The target is the phosphate ABC transporter substrate-binding protein of Pseudoalteromonas xiamenensis.

Target sequence: MLLSMSPAVSAEVAVIVHPSNNVALDKAEIERIFLGKSKAFSSGETAIPTNLAAGAATRSEFEDKVLGRTSAQVNAYWAKLVFTGKGTKPKELDSDGQVTEFVAGNVGAIAYVAASSVTGNVKVVATF

Starting nanobody (both chains numbered sequentially): EVQLVESGGGLVQAGGSLRLSCVASGINISNNLLAWYRQPPGNERDWVATISKRHTFYADSVKGRFTVSRDNAKNTLYLQMNSLEPEDTATYYCWDEKARIWGQGTLVTVSS

Predicted starting complex, target first:
């Protein structure tokens, strides 16, 4: 029996914010926030980027589609910034459920989850 | 030149249904992230529903009562609103993420 390699279901990655956050974001703005190059939304409100834990498939997808980098490249980028004192890594959470709960409770949060994991207490501002 | 035009608003009794349309011109909406928002009288604009290429997302307050959809042939976004409540009274706007544009809105009034 052939294992059907389900094509990597191109599980749509949803970028989520608190529902009261009315910011519009493009890919470049999201990239800048998640690489620590921007610390606030265009509104001036502090942005709190949040990652899934290393090894999560949705994290690898976000890194590829949004940051244009492999996980190794992202790790190297942050290792340099942290070592030189020029940045702090985003917070990490262990599951899509923890991510949606954090975003629902924190007005400045920005994160990503599998689109199938989105709950009605967070707002999707981009998909990839 | 690029426009979103909402229609279908009106006065409806509580428990009733209404279907809103948002017709796009000057852009193709087929795969865009599109959203409905609403602004109740005297309040901020609240998110209602979003449709992406493959998924729909709903605010908790409307989940199970509202359905977002699109018709690519007509370049039109829809919002089917069932079991309407007075709290659903608002001006409804559509939003296209790619174009970063709003429609002008359509008023929905739900009377008890």
């Amino acid at each position: 029996m052939l294992l059907s390699m389900s094509p990597a279901v191109s599980a749509e990655v949803a970028v989520i914010v608190h529902p009261s956050n009315n910011v519009a974001l493009d890919k470049a703005e999201i990239e800048r926030i998640f690489l620590g190059k921007s610390k606030a939304f265009s509104s001036g409100e502090t942005a709190i980027p949040t990652n899934l834990a290393a090894g999560a498939a949705t994290r690898s997808e976000f890194e590829d589609k949004v940051l244009g980098r492999t996980s190794a490249q992202v790790n190297a980028y942050w290792a340099k910034l942290v070592f030189t004192g020029k940045g702090t890594k985003p917070k990490e959470l262990d599951s899509d459920g923890q991510v949606t709960e954090f975003v629902a409770g924190n007005v400045g949060a920005i994160a990503y989850v599998a689109a199938s994991s989105v709950t009605g207490n967070v707002k999707v501002v981009a998909t990839f | 030149e690029v426009q979103l035009v909402e229609s279908g608003g009106g006065l409806v009794q509580a428990g009733g249904s209404l279907r809103l349309s948002c017709v796009a011109s000057g852009i193709n909406i087929s795969n865009n992230l599109l959203a409905w928002y609403r602004q109740p009288p005297g309040n901020e604009r609240d998110w209602v529903a979003t449709i992406s290429k493959r998924h729909t997302f709903y605010a908790d307050s409307v989940k199970g009562r509202f359905t977002v959809s699109r018709d690519n042939a007509k370049n039109t976004l829809y919002l089917q609103m069932n079991s309407l409540e007075p709290e659903d009274t608002a001006t409804y706007y559509c939003w296209d993420e790619k174009a970063r544009i709003w429609g002008q809105g359509t008023l929905v009034t739900v009377s008890s």

All structures and binding effects described here are computed, not measured.

The first mutant is K53R/F57Q/R100K. In the binder's CDR2, K53 grazes target E12, and F57 rests against target A115, V118 and V124. R100, in CDR3, touches target A24 and forms salt bridges with D26 and E29. The mutant is far inferior to the starting design by the score. It has no reliably predicted binding mode, so its contacts are unknown. Both charges are conserved, which makes the loss of the nonpolar ring one suspect.

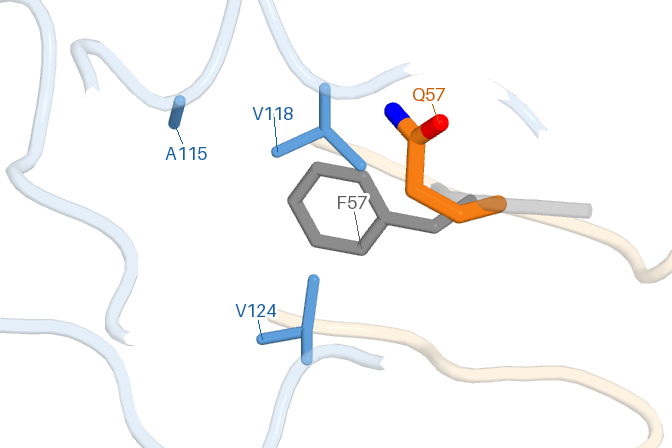
Binder change F57Q near target A115, V118 and V124, with the old side chain gray, the new one orange and target residues blue. Only one of the repeated predictions is pictured each time, with dashes for its possible hydrogen bonds; only those that persist from model to model count as bonds in the text.

S52V/A59G/R100N alters CDR2 residues S52, which hydrogen-bonds to target E12 and touches T127, and A59, which brushes target G120, along with the salt-bridging R100. By the score it is much inferior, and its placement is uncertain. Valine lacks a hydroxyl and asparagine a charge, so polar contacts may be lost in both loops.

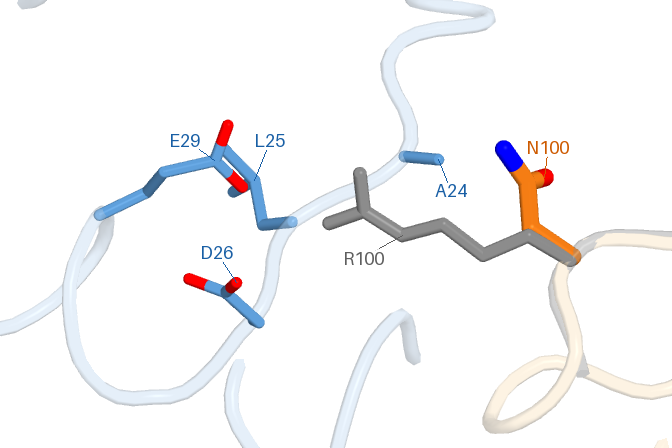
R100N overlaid on the earlier pose, with target A24, D26 and E29.

S52Q/W95L/R100L again replaces the binder's partners for target E12, D26 and E29, and also CDR3's W95, which lies against target A24. The result is inferior by a wide margin, with no dependable pose. The leucines offer less surface than tryptophan and no charge for the acidic residues, and either could matter.

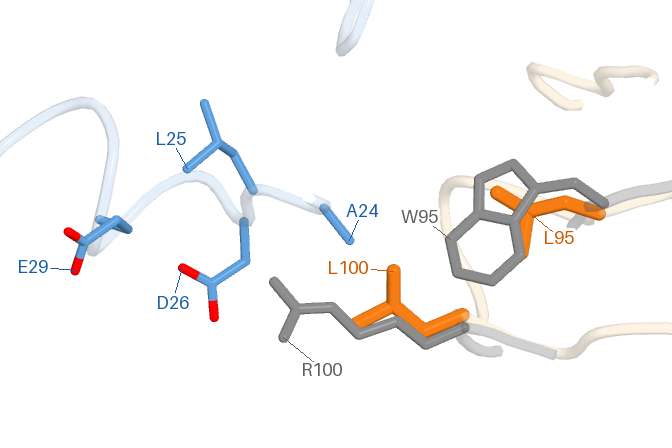
W95L and R100L beside target A24, L25, D26 and E29.

E97Q/R100K is confined to CDR3, where E97 only skims target L25 and V125, and R100 reaches D26 and E29. The score rates it far inferior. No trustworthy complex emerges, and the starting contacts do not readily explain why such conservative changes cost so much.

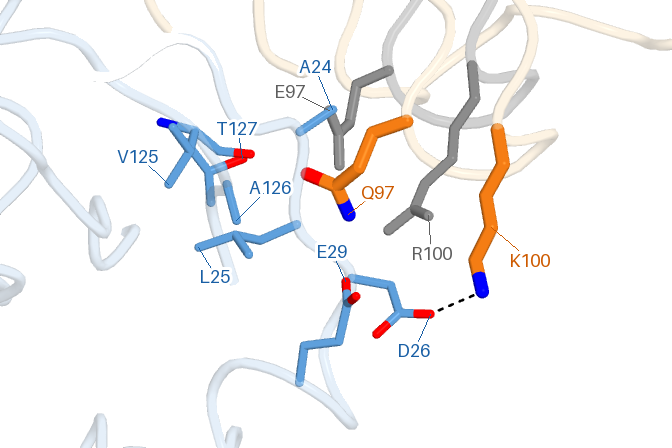
E97Q and R100K with target L25, D26, E29 and V125.

K53R/F57Q changes the lysine near target E12 and the ring on A115, V118 and V124, leaving R100 alone. This mutant is also greatly inferior by the score and cannot be placed with confidence. R100K is therefore not needed for the drop seen in the first mutant.

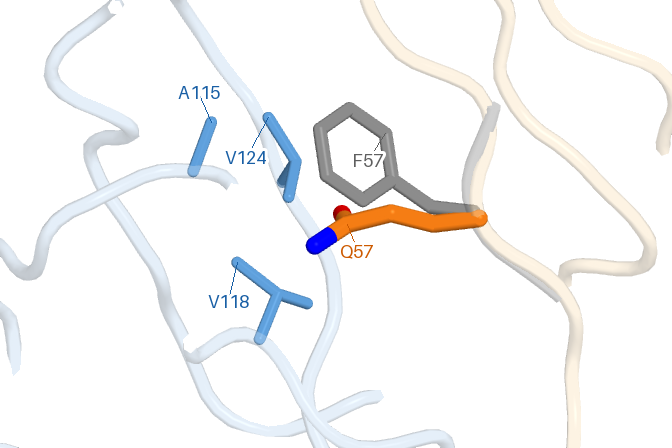
F57Q superposed on the earlier pose, near target A115, V118 and V124.

S52L/K53G/E97D replaces the serine bonded to target E12 and two peripheral residues, K53 near E12 and E97 near L25 and V125. It comes out far inferior, its pose unresolved. The CDR2 changes remove a hydroxyl and a positive charge beside the target's glutamate, which may be the cause.

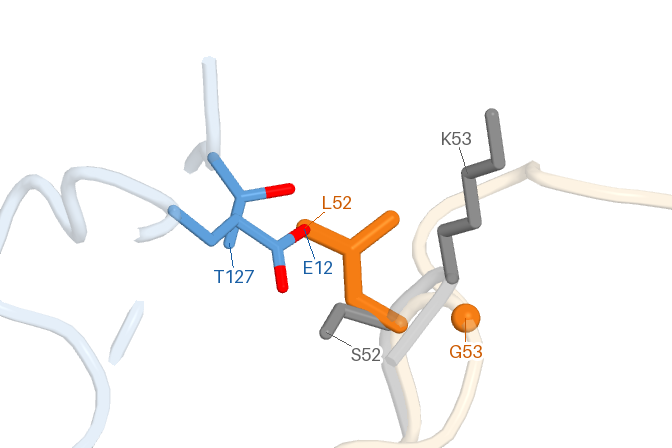
S52L and K53G overlaid on the earlier pose, with target E12 and T127.

S52R/F57V/R100Y changes the binder residues facing target E12 and T127, the nonpolar patch around V118, and the D26/E29 pair. By the score it is heavily inferior. The model finds no convincing arrangement. Arginine may be too long for position 52, although the smaller side chain at 57 or the lost charge at 100 could equally be responsible.

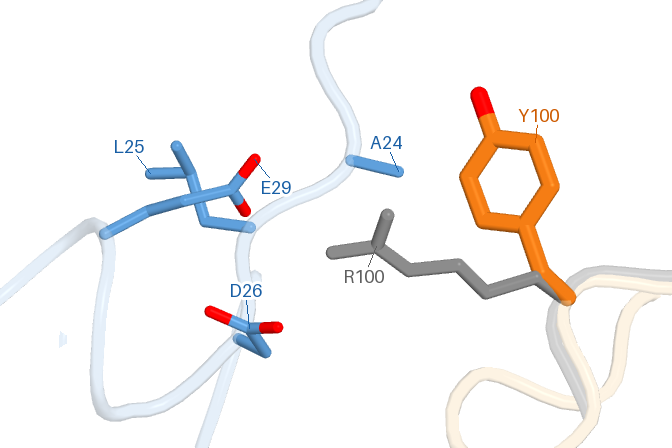
R100Y on the earlier pose, with target A24, D26 and E29.

L33F/S52I/R100Y pairs changes at the same serine and arginine with one at CDR1's L33, which sits against target A126 and T127. It too is far inferior and lacks a reliable pose. Larger side chains at 33 and 52 might crowd target T127, while tyrosine cannot replace the salt bridges.

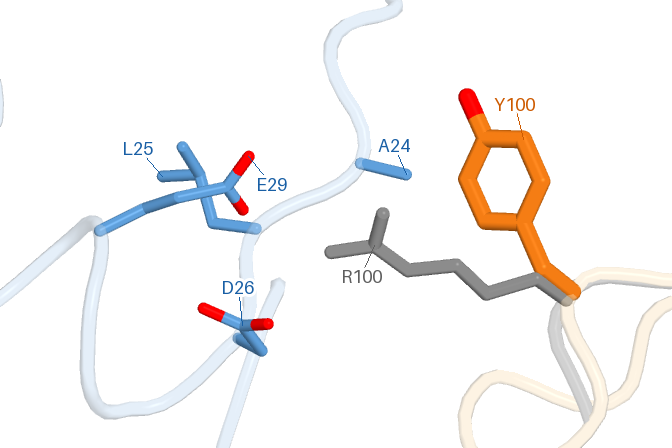
R100Y superposed on the earlier pose, beside target A24, L25, D26 and E29.

H55R/Y58N lies within CDR2. H55 hydrogen-bonds to target E12 and touches A115, while Y58 just reaches G120. The mutant is inferior by the score, and the starting design remains the running best. Arginine could in principle pair with E12, but the predicted complex is too uncertain to show this or explain the decline.

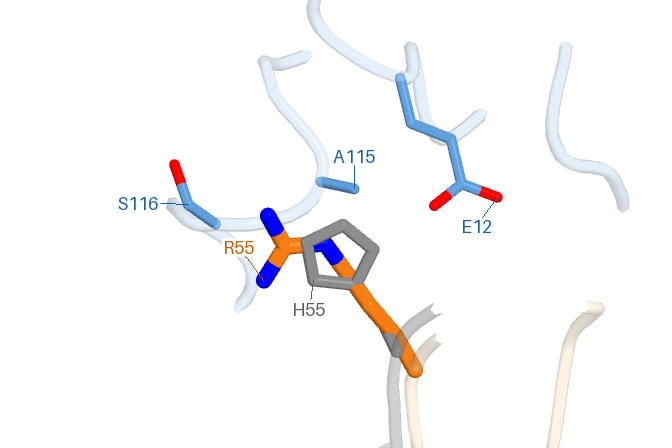
H55R near target E12, A115 and S116.

F57Q/E97Q replaces the ring on target A115, V118 and V124 and the glutamate skimming L25 and V125. It is far superior by the score and becomes the running best. The binder shifts on the target. Q57 hydrogen-bonds to the backbone of target V122 and V124, while Q97 bonds to the backbone of T127 and touches A126. Binder L33 gains contact with target V124 and V125, and framework Y37 bonds to the backbone of target V23. Binder S52 loses its hold on target E12 and T127, and binder R54 loses its bond to the backbone of target S10.

Glutamine's amide can both donate and accept hydrogen bonds, which suits the exposed backbone along the target's terminal strand. Each change has already appeared in a much inferior mutant with other partners, so the two may need each other to support the new pose.

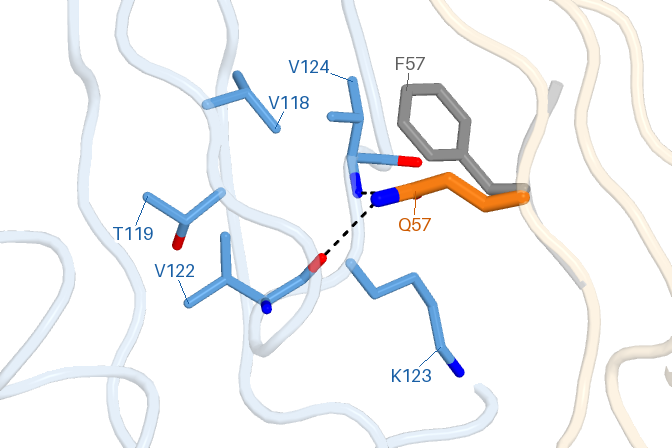
F57Q with target V122, K123 and V124, the old binder laid onto the new pose.

K53R/W95F/Q97L starts from this double mutant. K53 still grazes target E12, W95 touches A24 and D26, and Q97 contacts A126 and the T127 backbone. The score puts it far below the running best, and no pose is reliable. Leucine's side chain cannot hydrogen-bond, a plausible cause, though the smaller ring at 95 may contribute.

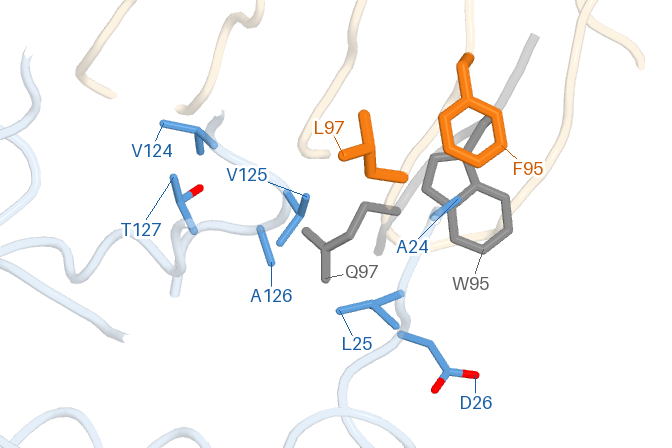
W95F and Q97L with target A24, D26, A126 and T127.

Q57F/Q97N replaces both glutamines, which bond to the backbone of target V122, V124 and T127. The mutant is much inferior by the score. The binder shifts to contacts resembling the starting ones: F57 covers target A115, V118 and V124, and N97 only brushes L25 and V125. Binder S52 and D60 meet target T127 and G120 again, while the contacts gained by L33 and Y37 disappear. This supports the idea that the glutamines set the pose.

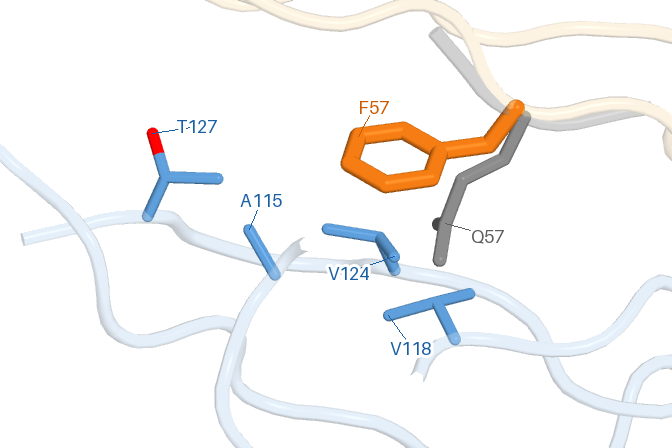
Q57F with target A115, V118 and V124, the old binder superposed on the new pose.

K53R/Q97N keeps Q57 while changing the lysine near target E12 and the glutamine at A126 and T127. It proves far inferior. Yet R53 forms a salt bridge with target E12, and N97 touches A126 and bonds to the backbone of L25 and V125. These contacts do not explain the drop, though the shorter amide may fit less comfortably.

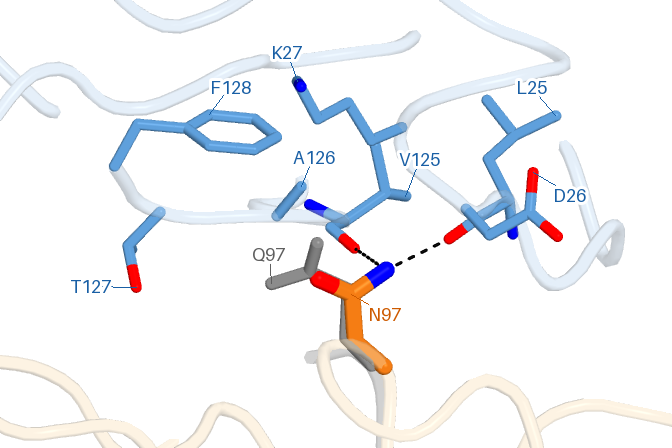
Q97N among target L25, V125, A126 and T127.

Q97F/R100Y removes the amide bonded to target T127 and the arginine that now rests against D26. By the score it is inferior by a large margin, with no credible placement. Neither ring reproduces the chemistry it replaces, and their bulk may also obstruct the fit.

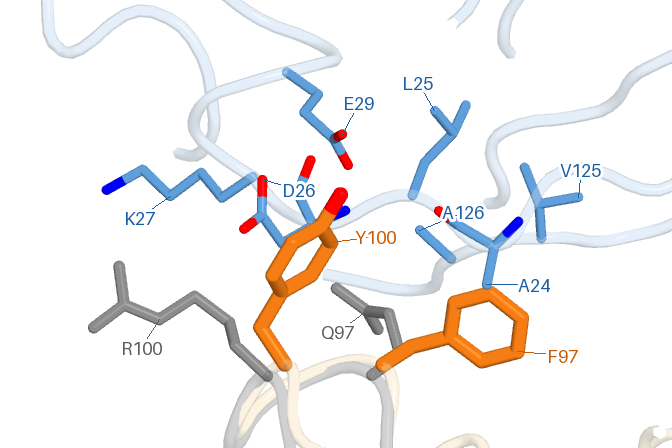
Q97F and R100Y overlaid on the earlier pose, with target D26, V125 and A126.

S52T/K53R/R100K changes S52 and K53, now only lightly touching target T127 and E12 respectively, and R100, which lies against D26. This mutant is superior by the score and is carried forward as the running best. T52 sits against target T127, R53 forms a salt bridge with E12, and K100 keeps the D26 contact. Binder Q97 moves its backbone bond from target T127 to L25, and binder H55 leaves target A115.

Threonine's added methyl and arginine's reach may fill small gaps, but no change can be credited alone. K53R and R100K also occur in inferior mutants, so their value seems to depend on the surrounding sequence.

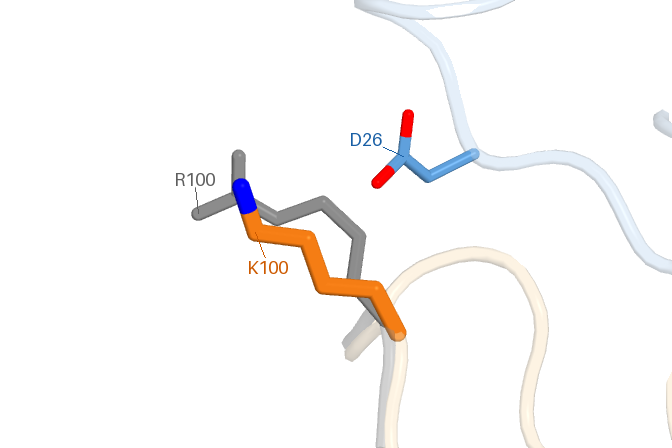
R100K beside target D26.

R54Y/W95F changes CDR2's R54, which now forms a salt bridge with target E12 and touches A115 and S116, and W95, which rests on A24. It is far inferior to the running best by the score. Y54 touches target E12 and A115, and F95 still meets A24, but neither 54 nor 53 now makes a salt bridge with E12. Binder K100 gains one with target E29. Lost charge pairing at E12 is a likely cause, although the smaller ring at 95 cannot be excluded.

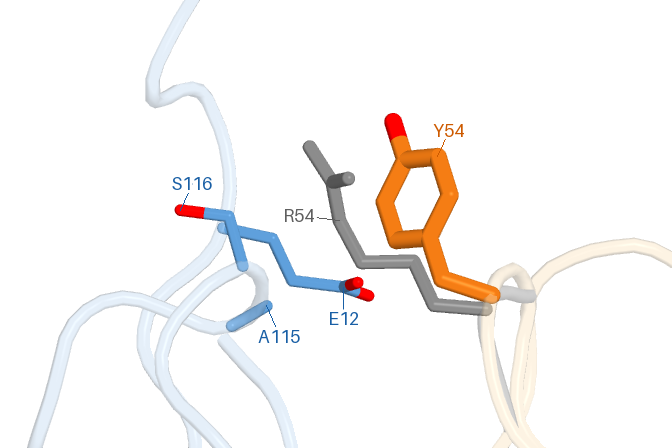
R54Y with target E12, A115 and S116.

The best design overall is S52T/K53R/F57Q/E97Q/R100K, far superior to the start by the score and with a confidently predicted interface.

Final sequence: EVQLVESGGGLVQAGGSLRLSCVASGINISNNLLAWYRQPPGNERDWVATITRRHTQYADSVKGRFTVSRDNAKNTLYLQMNSLEPEDTATYYCWDQKAKIWGQGTLVTVSS

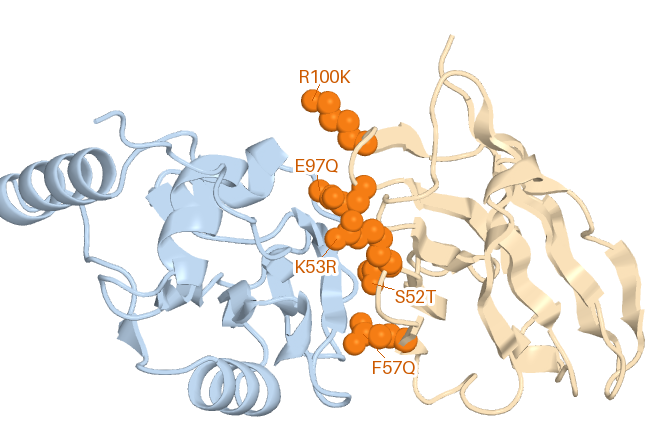
The final complex, with the target pale blue, the binder pale orange and side chains that differ from the start as orange spheres.

The predictions favor a binder that engages the backbone of the target's terminal strand and neighboring loops. Glutamines at binder positions 57 and 97, introduced together, carry this arrangement, bonding to target V122 and V124 and to L25 respectively. Binder L33 adds nonpolar contact along target V124 to A126, and T52 fits against T127. Target E12 is best met by arginines at 53 and 54, and D26 by a basic residue at 100. Aromatic binder residues Y37, W47, W95 and W102 cover the target's N22 to A24 loop.

The predictions disfavor shortening Q97 or making it nonpolar, restoring F57, placing a large side chain at 52, shrinking W95, and removing the charge at 54 or 100. Each of these is tested only alongside other changes, so the evidence applies more firmly to the combinations than to any one position.